Interviewer: The surface this nanobody covers on a bacterial EthD domain-containing protein takes in charged helices, a proline-bearing loop and aromatic side chains from neighbouring strands.

The target sequence is: MEYYYKVKWGQQDEFIALYKKNHHPLLKVLVDAGYALSVHAAYPILHLPESARWDYRVTVVFRDAAIALSEPPPEWERARERLYPDQERFKQEEQRRFELLEAHWDVAVSDLDLD

The starting nanobody is: AVQLQASGGGFVQPGGSLRLSCAASGFIFRLYYMNWFRQAPGKEREFVSEIISRSGRTYYADSVKGRFTISRDNSKNTVYLQMNSLRAEDTATYYCAKNRGTYPTGYAYDYWGQGTQVTVSS

Predicted starting complex, target first:
């Protein structure tokens, strides 16, 4: 799965700070519990045309597609409660994080064998 | 297209009760986290409640804990908010919202219904 984020101009620092605080630790739980193999974040090093711009791309390699497309595993919801005991603040900050975006989209991908 | 139709608002006295409903279409309802938010005039939208799935996990803002109950009926594509012991500060437009994507996307809500007005008279 690839998750693309196009951030409103001037909001990148706040967006990535909220991402690191409120989202990445939950994705890391999927890796630690064996549901995902890796999480990798990237940004473009060259300028893109505005119509094609994205600011961050996060790639999560799941063990299988059903994990990404079904209800969350129990470890996810337990980790949400453990990491974020103030659920009201967590929800408000997550809403803020997405308000900083101009657009976002998710792409399901598979490896192409070039051999 | 995604559609969320909130209803059940109205005028009520302090201490009274209302039940809000939100009918959903245009997505696979049972796979999405559903929320209620509210917005009073001149204020930002604030979180009220969330229900994750039929597994029963629910979350509430501190200001509504013990008074409000969120529920869902996946066979009717509907989420409910039972509001008891209403107070003047509960006066707002109430919106239902869906979480964008599956759970690994996050807890952002990128689509909102029209909302329903709740007015609690002092």

How do they meet?

Designer: The binder's CDR2 and framework face the charged helices, while CDR3 reaches among the aromatics. Numbering runs sequentially along each chain, not by an antibody scheme. All structures and binding outcomes here come from computation rather than measurement. Each trial alters the parent sequence, meaning the best design so far, and only an improvement replaces it.

Interviewer: What does I52V+Y103F+T105I do?

Designer: Predicted binding is essentially unchanged. Val52 only grazes target Glu77, where isoleucine packed. Phe103 keeps much of the tyrosine's packing but has no hydroxyl to bond to the backbone of target Ile67. Ile105 trades target Phe98 and Asp106 for Tyr3 and Tyr5.

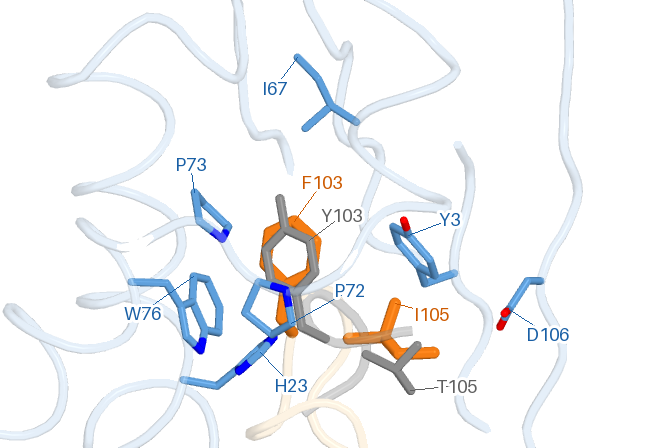
Y103F and T105I near target Tyr3, Ile67, Trp76 and Asp106, with old side chains gray, new ones orange and target residues blue. Each close-up shows one of several predicted models, with close polar atoms joined by dashes; some don't hold up in repeat predictions, and the text doesn't count them.

Interviewer: And R100H+Y109F?

Designer: It makes little difference to predicted binding. His100 rests against target His104, which arginine only brushed. Phe109 gives up the tyrosine's hydrogen bond and packing with target Lys91 and lies against Gln95 instead.

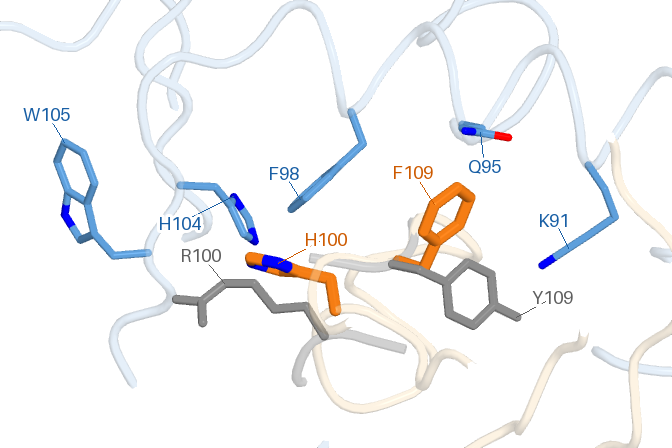
R100H and Y109F with target Lys91, Gln95 and His104.

Interviewer: What about N99F?

Designer: Predicted binding stays about level. Neither asparagine nor phenylalanine makes a steady target contact from this CDR3 position.

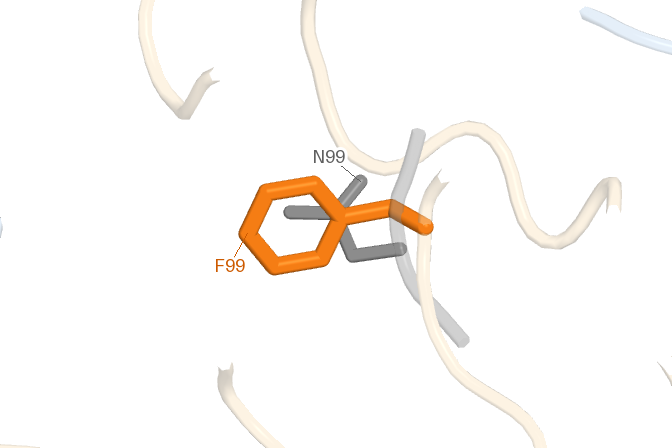
N99F, with no target residue close enough to draw.

Interviewer: How does R30N+E50D+S53F fare?

Designer: It is a poorer predicted binder, with no reliable placement on the target. Binder Arg30 and Ser53 only skimmed target Glu71, whereas Glu50 formed salt bridges with target Arg80 and Lys91. The shorter aspartate may not reach them, though this trial cannot separate the changes.

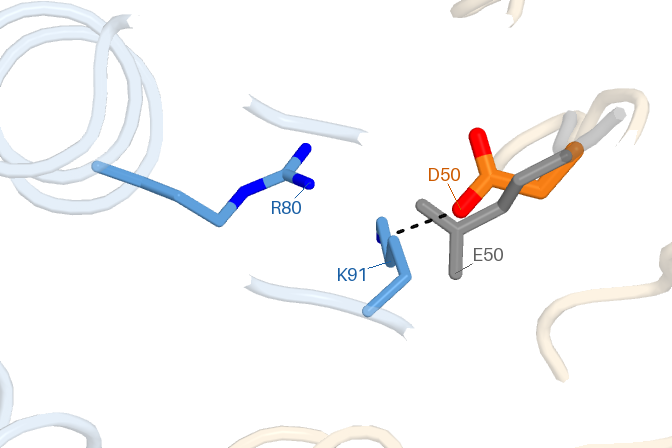
E50D with target Arg80 and Lys91.

Interviewer: What happens with D110T?

Designer: Predicted binding is much the same. Asp110 in CDR3 only brushed target His104, and threonine finds no steady partner.

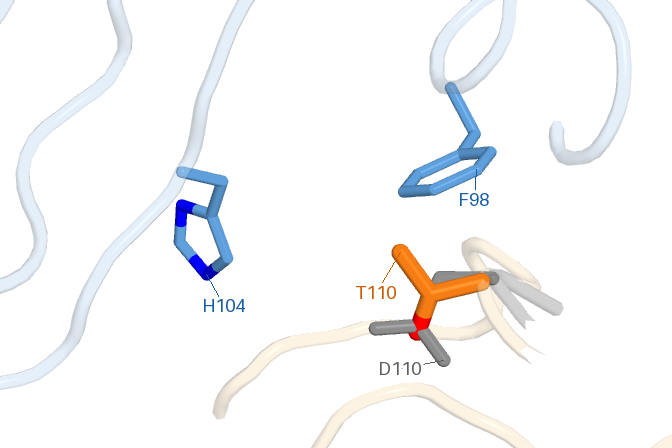
D110T with target Phe98 and His104.

Interviewer: And L31G+I52V+Y103F?

Designer: Predicted binding is improved, and this becomes the parent sequence. Gly31 in CDR1 lightly touches target Glu71, where leucine had no steady contact. Val52 loosens against target Glu77, and Phe103 loses the bond to target Ile67, while binder Gly101 gains a backbone hydrogen bond to target Trp76. I52V and Y103F gave no gain alongside T105I, so their company seems to matter, but the contacts offer no clear reason.

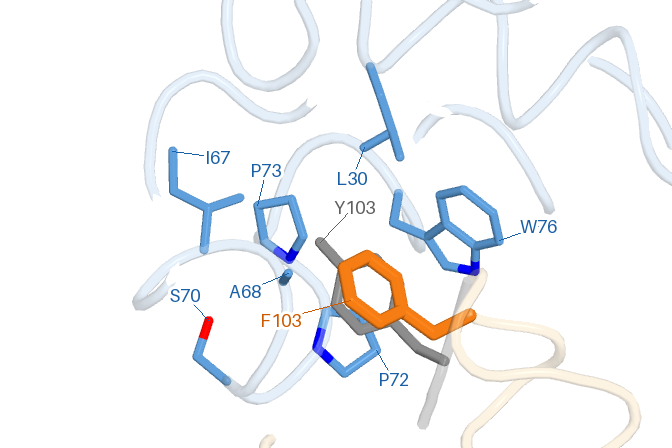
Y103F with target Leu30, Ile67, Pro72, Pro73 and Trp76.

Interviewer: What comes of R54K+Y59K+G101I?

Designer: It is predicted to weaken binding greatly, and no dependable complex emerges. In the parent sequence, Arg54 pairs with target Glu71, Tyr59 lies against target Arg80, Glu81 and Gln87, and Gly101 bonds to target Trp76. Losing the tyrosine's broad ring or crowding CDR3 with a branched side chain could each contribute.

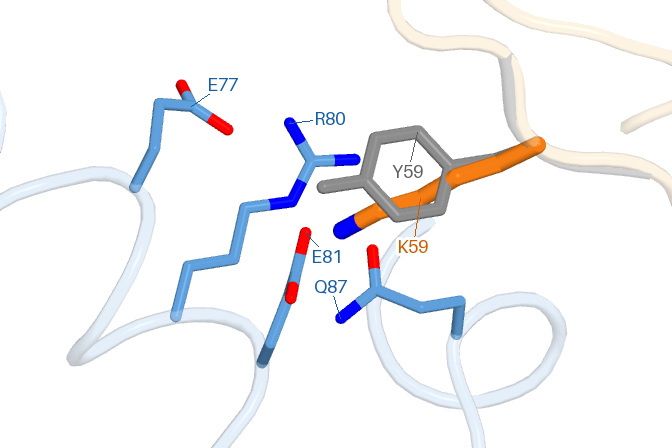
Y59K laid onto the parent's pose, with target Glu77, Arg80, Glu81 and Gln87.

Interviewer: How about Y33E+F103W+P104R?

Designer: Predicted binding is reduced, and the new contacts are uncertain. Tyr33 hydrogen-bonded to target Glu77, which a glutamate might repel. Tryptophan adds bulk where Phe103 fitted against target Pro72 and Trp76, and arginine puts a long, charged chain where Pro104 met target Tyr3 and Phe62. Any of these could be responsible.

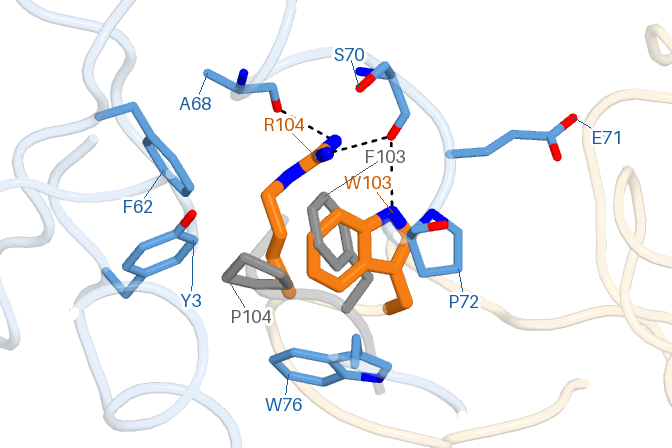
F103W and P104R with target Tyr3, Phe62, Pro72 and Trp76.

Interviewer: What does G31D+G101P+F103Y give?

Designer: A better predicted binder, which takes over as the parent sequence. The pose shifts, and Tyr103 now reaches target Tyr3, Leu27 and Phe62, with its backbone bonding to target His23. Binder Arg100 gains a salt bridge with target Glu71. Asp31 has no steady contact, and Pro101 loses glycine's bond to target Trp76. Proline may stiffen the loop in a useful shape, although its effect is not isolated.

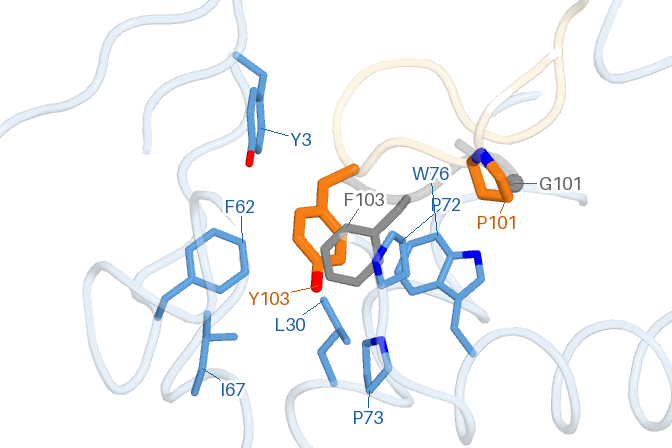
F103Y and G101P with target Tyr3, Leu30, Phe62, Pro72 and Trp76.

Interviewer: And T105I by itself?

Designer: That change is predicted to weaken binding. Isoleucine keeps threonine's packing against target Phe98 and His104 and adds a backbone bond to Arg97. However, binder Tyr107 loses its hold on target Glu94, and binder Tyr33 its packing against target Glu77. The extra bulk may disturb this loop arrangement, though it was tolerated with other changes in the starting design.

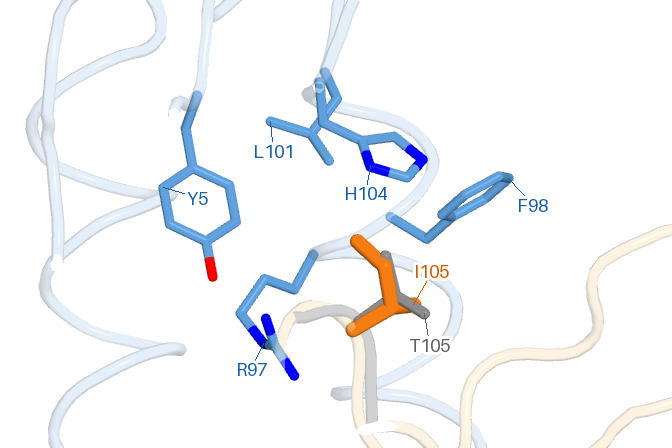
T105I with target Arg97, Phe98 and His104.

Interviewer: What about N35S+R54N+P101R?

Designer: Predicted binding is sharply reduced, and the binder cannot be placed with confidence. Asn35 hydrogen-bonded to target Lys91, while Arg54 and Pro101 touched the target only lightly. Serine may be too short for that bond, or removing proline may loosen CDR3.

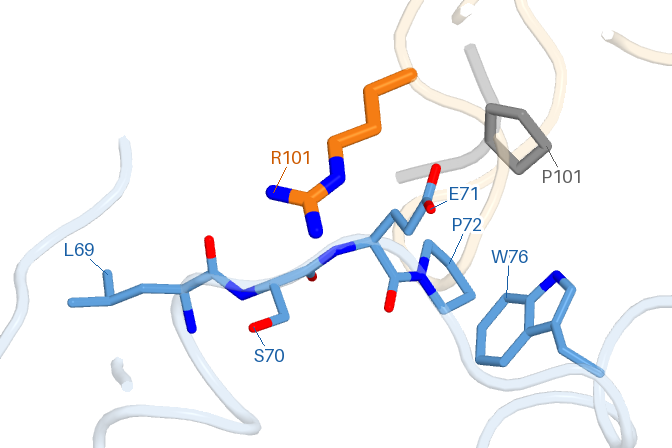
P101R laid onto the parent's pose, with target Glu71, Pro72 and Trp76.

Interviewer: How does V52T+P104D+A108G compare?

Designer: Predicted binding is about unchanged. Asp104 keeps proline's contacts with target Tyr3 and Tyr5 and adds a hydrogen bond to target His104, but sits near the like charge of target Asp106. Gly108 loses most of alanine's contact with target Gln95 and Phe98, and position 52 stays marginal. Gains and losses may cancel.

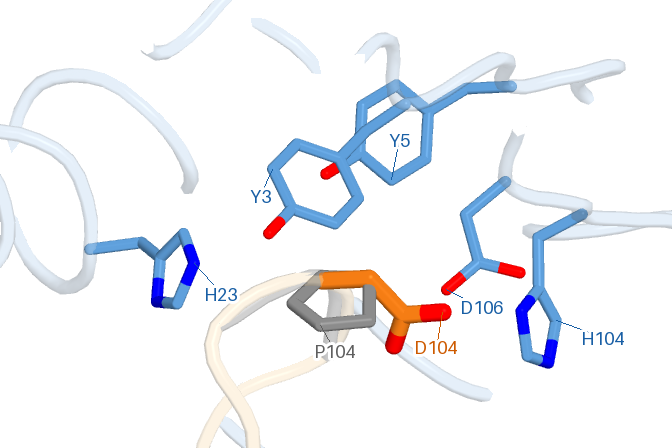
P104D with target Tyr3, Tyr5, His104 and Asp106.

Interviewer: And N99D+P104K+A108F?

Designer: It is a far poorer predicted binder. Asp99 gains a salt bridge with target Lys91, and Lys104 another with target Asp106. Phe108 keeps target Phe98 but loses Gln95, while binder Thr105 and Tyr107 lose packing against target Phe98 and Leu26, respectively. These contacts do not explain so large a drop, though salt bridges need not repay the cost of stripping water from charges.

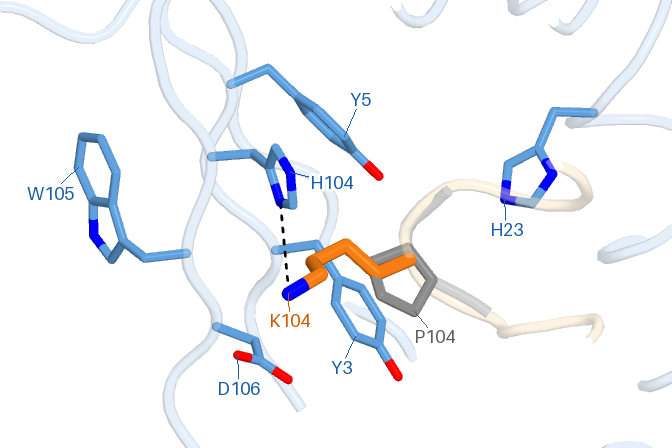
P104K with target Tyr3, Tyr5, His104 and Asp106.

Interviewer: What happens with N99F+P104D?

Designer: The pair is predicted to strengthen binding, and both changes enter the parent sequence. Asp104 again bonds to target His104 despite the nearby negative charge. Phe99, like the asparagine, only grazes target Lys91. Binder Phe47 gains contacts with target Gln92, while binder Asn35 loses its bond to target Lys91. Each change appeared earlier in a neutral trial, in a different setting, so neither earns sole credit.

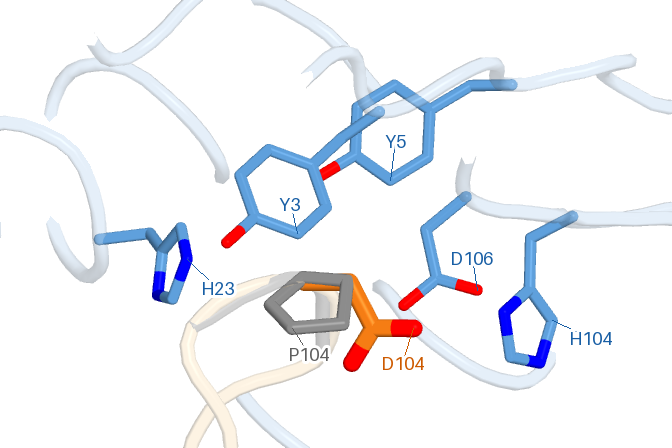
P104D with target Tyr3, Tyr5, His23, His104 and Asp106.

Interviewer: What does E50Y do?

Designer: Predicted binding is greatly reduced, with no trustworthy pose. Glu50 bridged target Arg80 and Lys91, and a bulky, neutral tyrosine cannot pair with those charges. Together with the trial containing E50D, this suggests that both charge and reach matter.

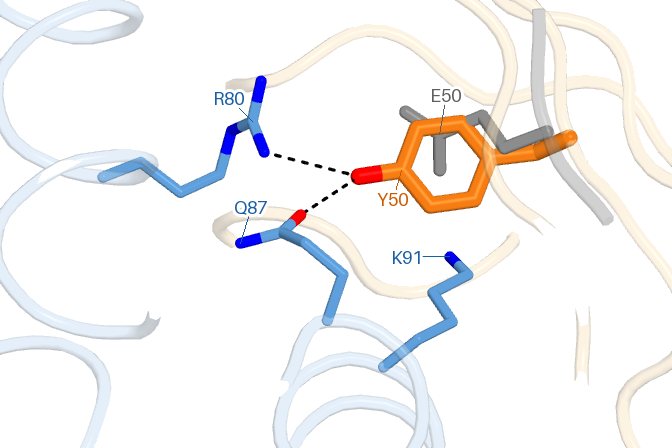
E50Y with target Arg80, Gln87 and Lys91.

Interviewer: And T102S?

Designer: Predicted binding is improved, so serine joins the parent sequence. Like threonine, it only skims target His23, Pro72 and Trp76, but binder Asp104 gains a further hydrogen bond to target Tyr5. Removing a methyl group may let the loop settle more comfortably.

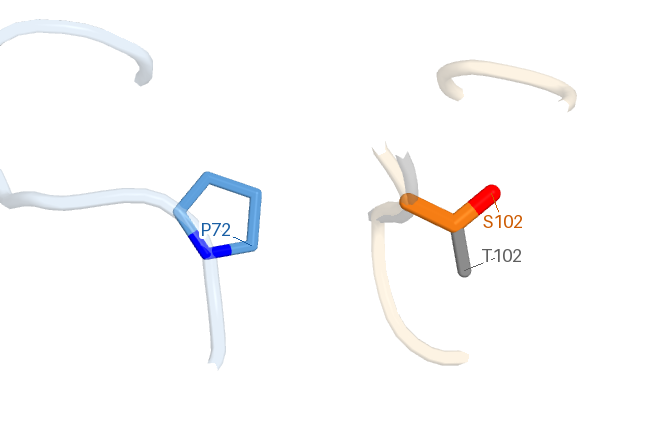
T102S with target Pro72.

Interviewer: How about T105I+G106Q?

Designer: This is predicted to weaken binding severely, leaving the bound arrangement unresolved. Thr105 lay against target Phe98 and His104, and Gly106 just touched target His23, Glu94 and Arg97. T105I alone was already unfavorable in an earlier parent sequence, and glutamine may lack room where glycine sat.

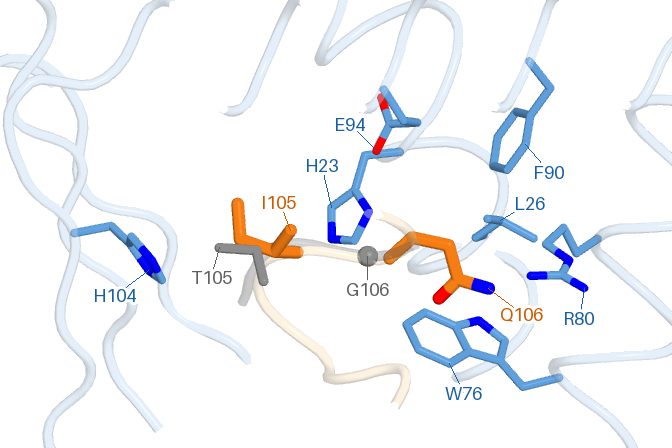
T105I and G106Q with target His23, Trp76, Glu94 and His104.

Interviewer: And Y59E+Y103T?

Designer: The result is a much poorer predicted binder, without a convincing pose. Glutamate replaces a ring that packed against and bonded to target Glu81, inviting repulsion. Threonine is probably too small to fill Tyr103's place among target Leu27, Leu30, Phe62 and Trp76. Their separate costs are unknown.

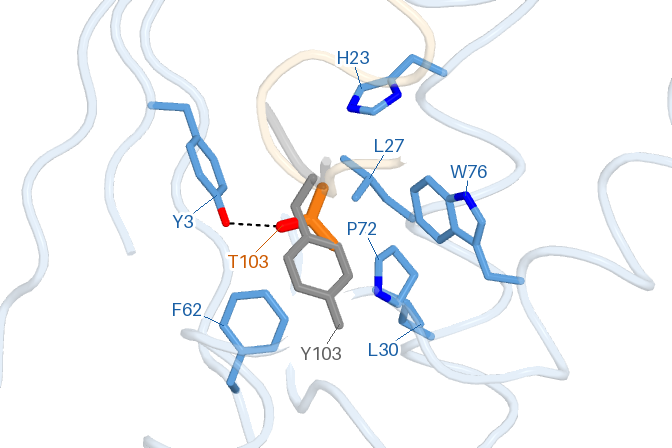
Y103T with target Tyr3, Leu27, Leu30, Phe62 and Trp76.

Interviewer: Which design comes out best overall?

Designer: The one carrying L31D+I52V+N99F+G101P+T102S+P104D relative to the start. It is a far better predicted binder, with a confidently modelled interface.

Its sequence is: AVQLQASGGGFVQPGGSLRLSCAASGFIFRDYYMNWFRQAPGKEREFVSEIVSRSGRTYYADSVKGRFTISRDNSKNTVYLQMNSLRAEDTATYYCAKFRPSYDTGYAYDYWGQGTQVTVSS

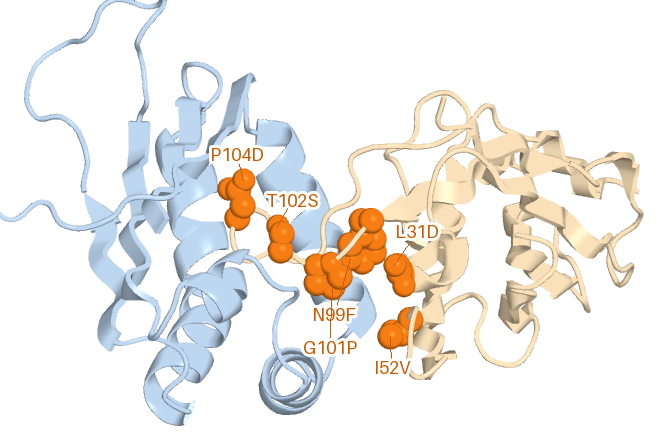
The whole final complex, with the target pale blue, the binder pale orange and side chains that differ from the start as orange spheres.

Interviewer: What does this target want from a binder?

Designer: Along the helices, the predictions favor binder Glu50 paired with target Arg80 and Lys91, supported by Tyr59 and Arg57 at target Glu81 and Tyr33 at target Glu77. In CDR3 they favor tyrosine or phenylalanine at 103 against the target's hydrophobic patch. Binder Tyr107 also packs extensively, though no trial varies it. Around those rings, the preferred binder residues are compact: Pro101, Ser102, Asp104, Thr105 and Gly106, with Asp104 hydrogen-bonding to target Tyr5 and His104.

The predictions argue most directly against tyrosine at binder position 50 and, in the shifted pose, isoleucine at 105. Combined changes also caution against charges at 59, a negative charge at 33, threonine at 103, long positive side chains at 104, and bulk at 101 or 106.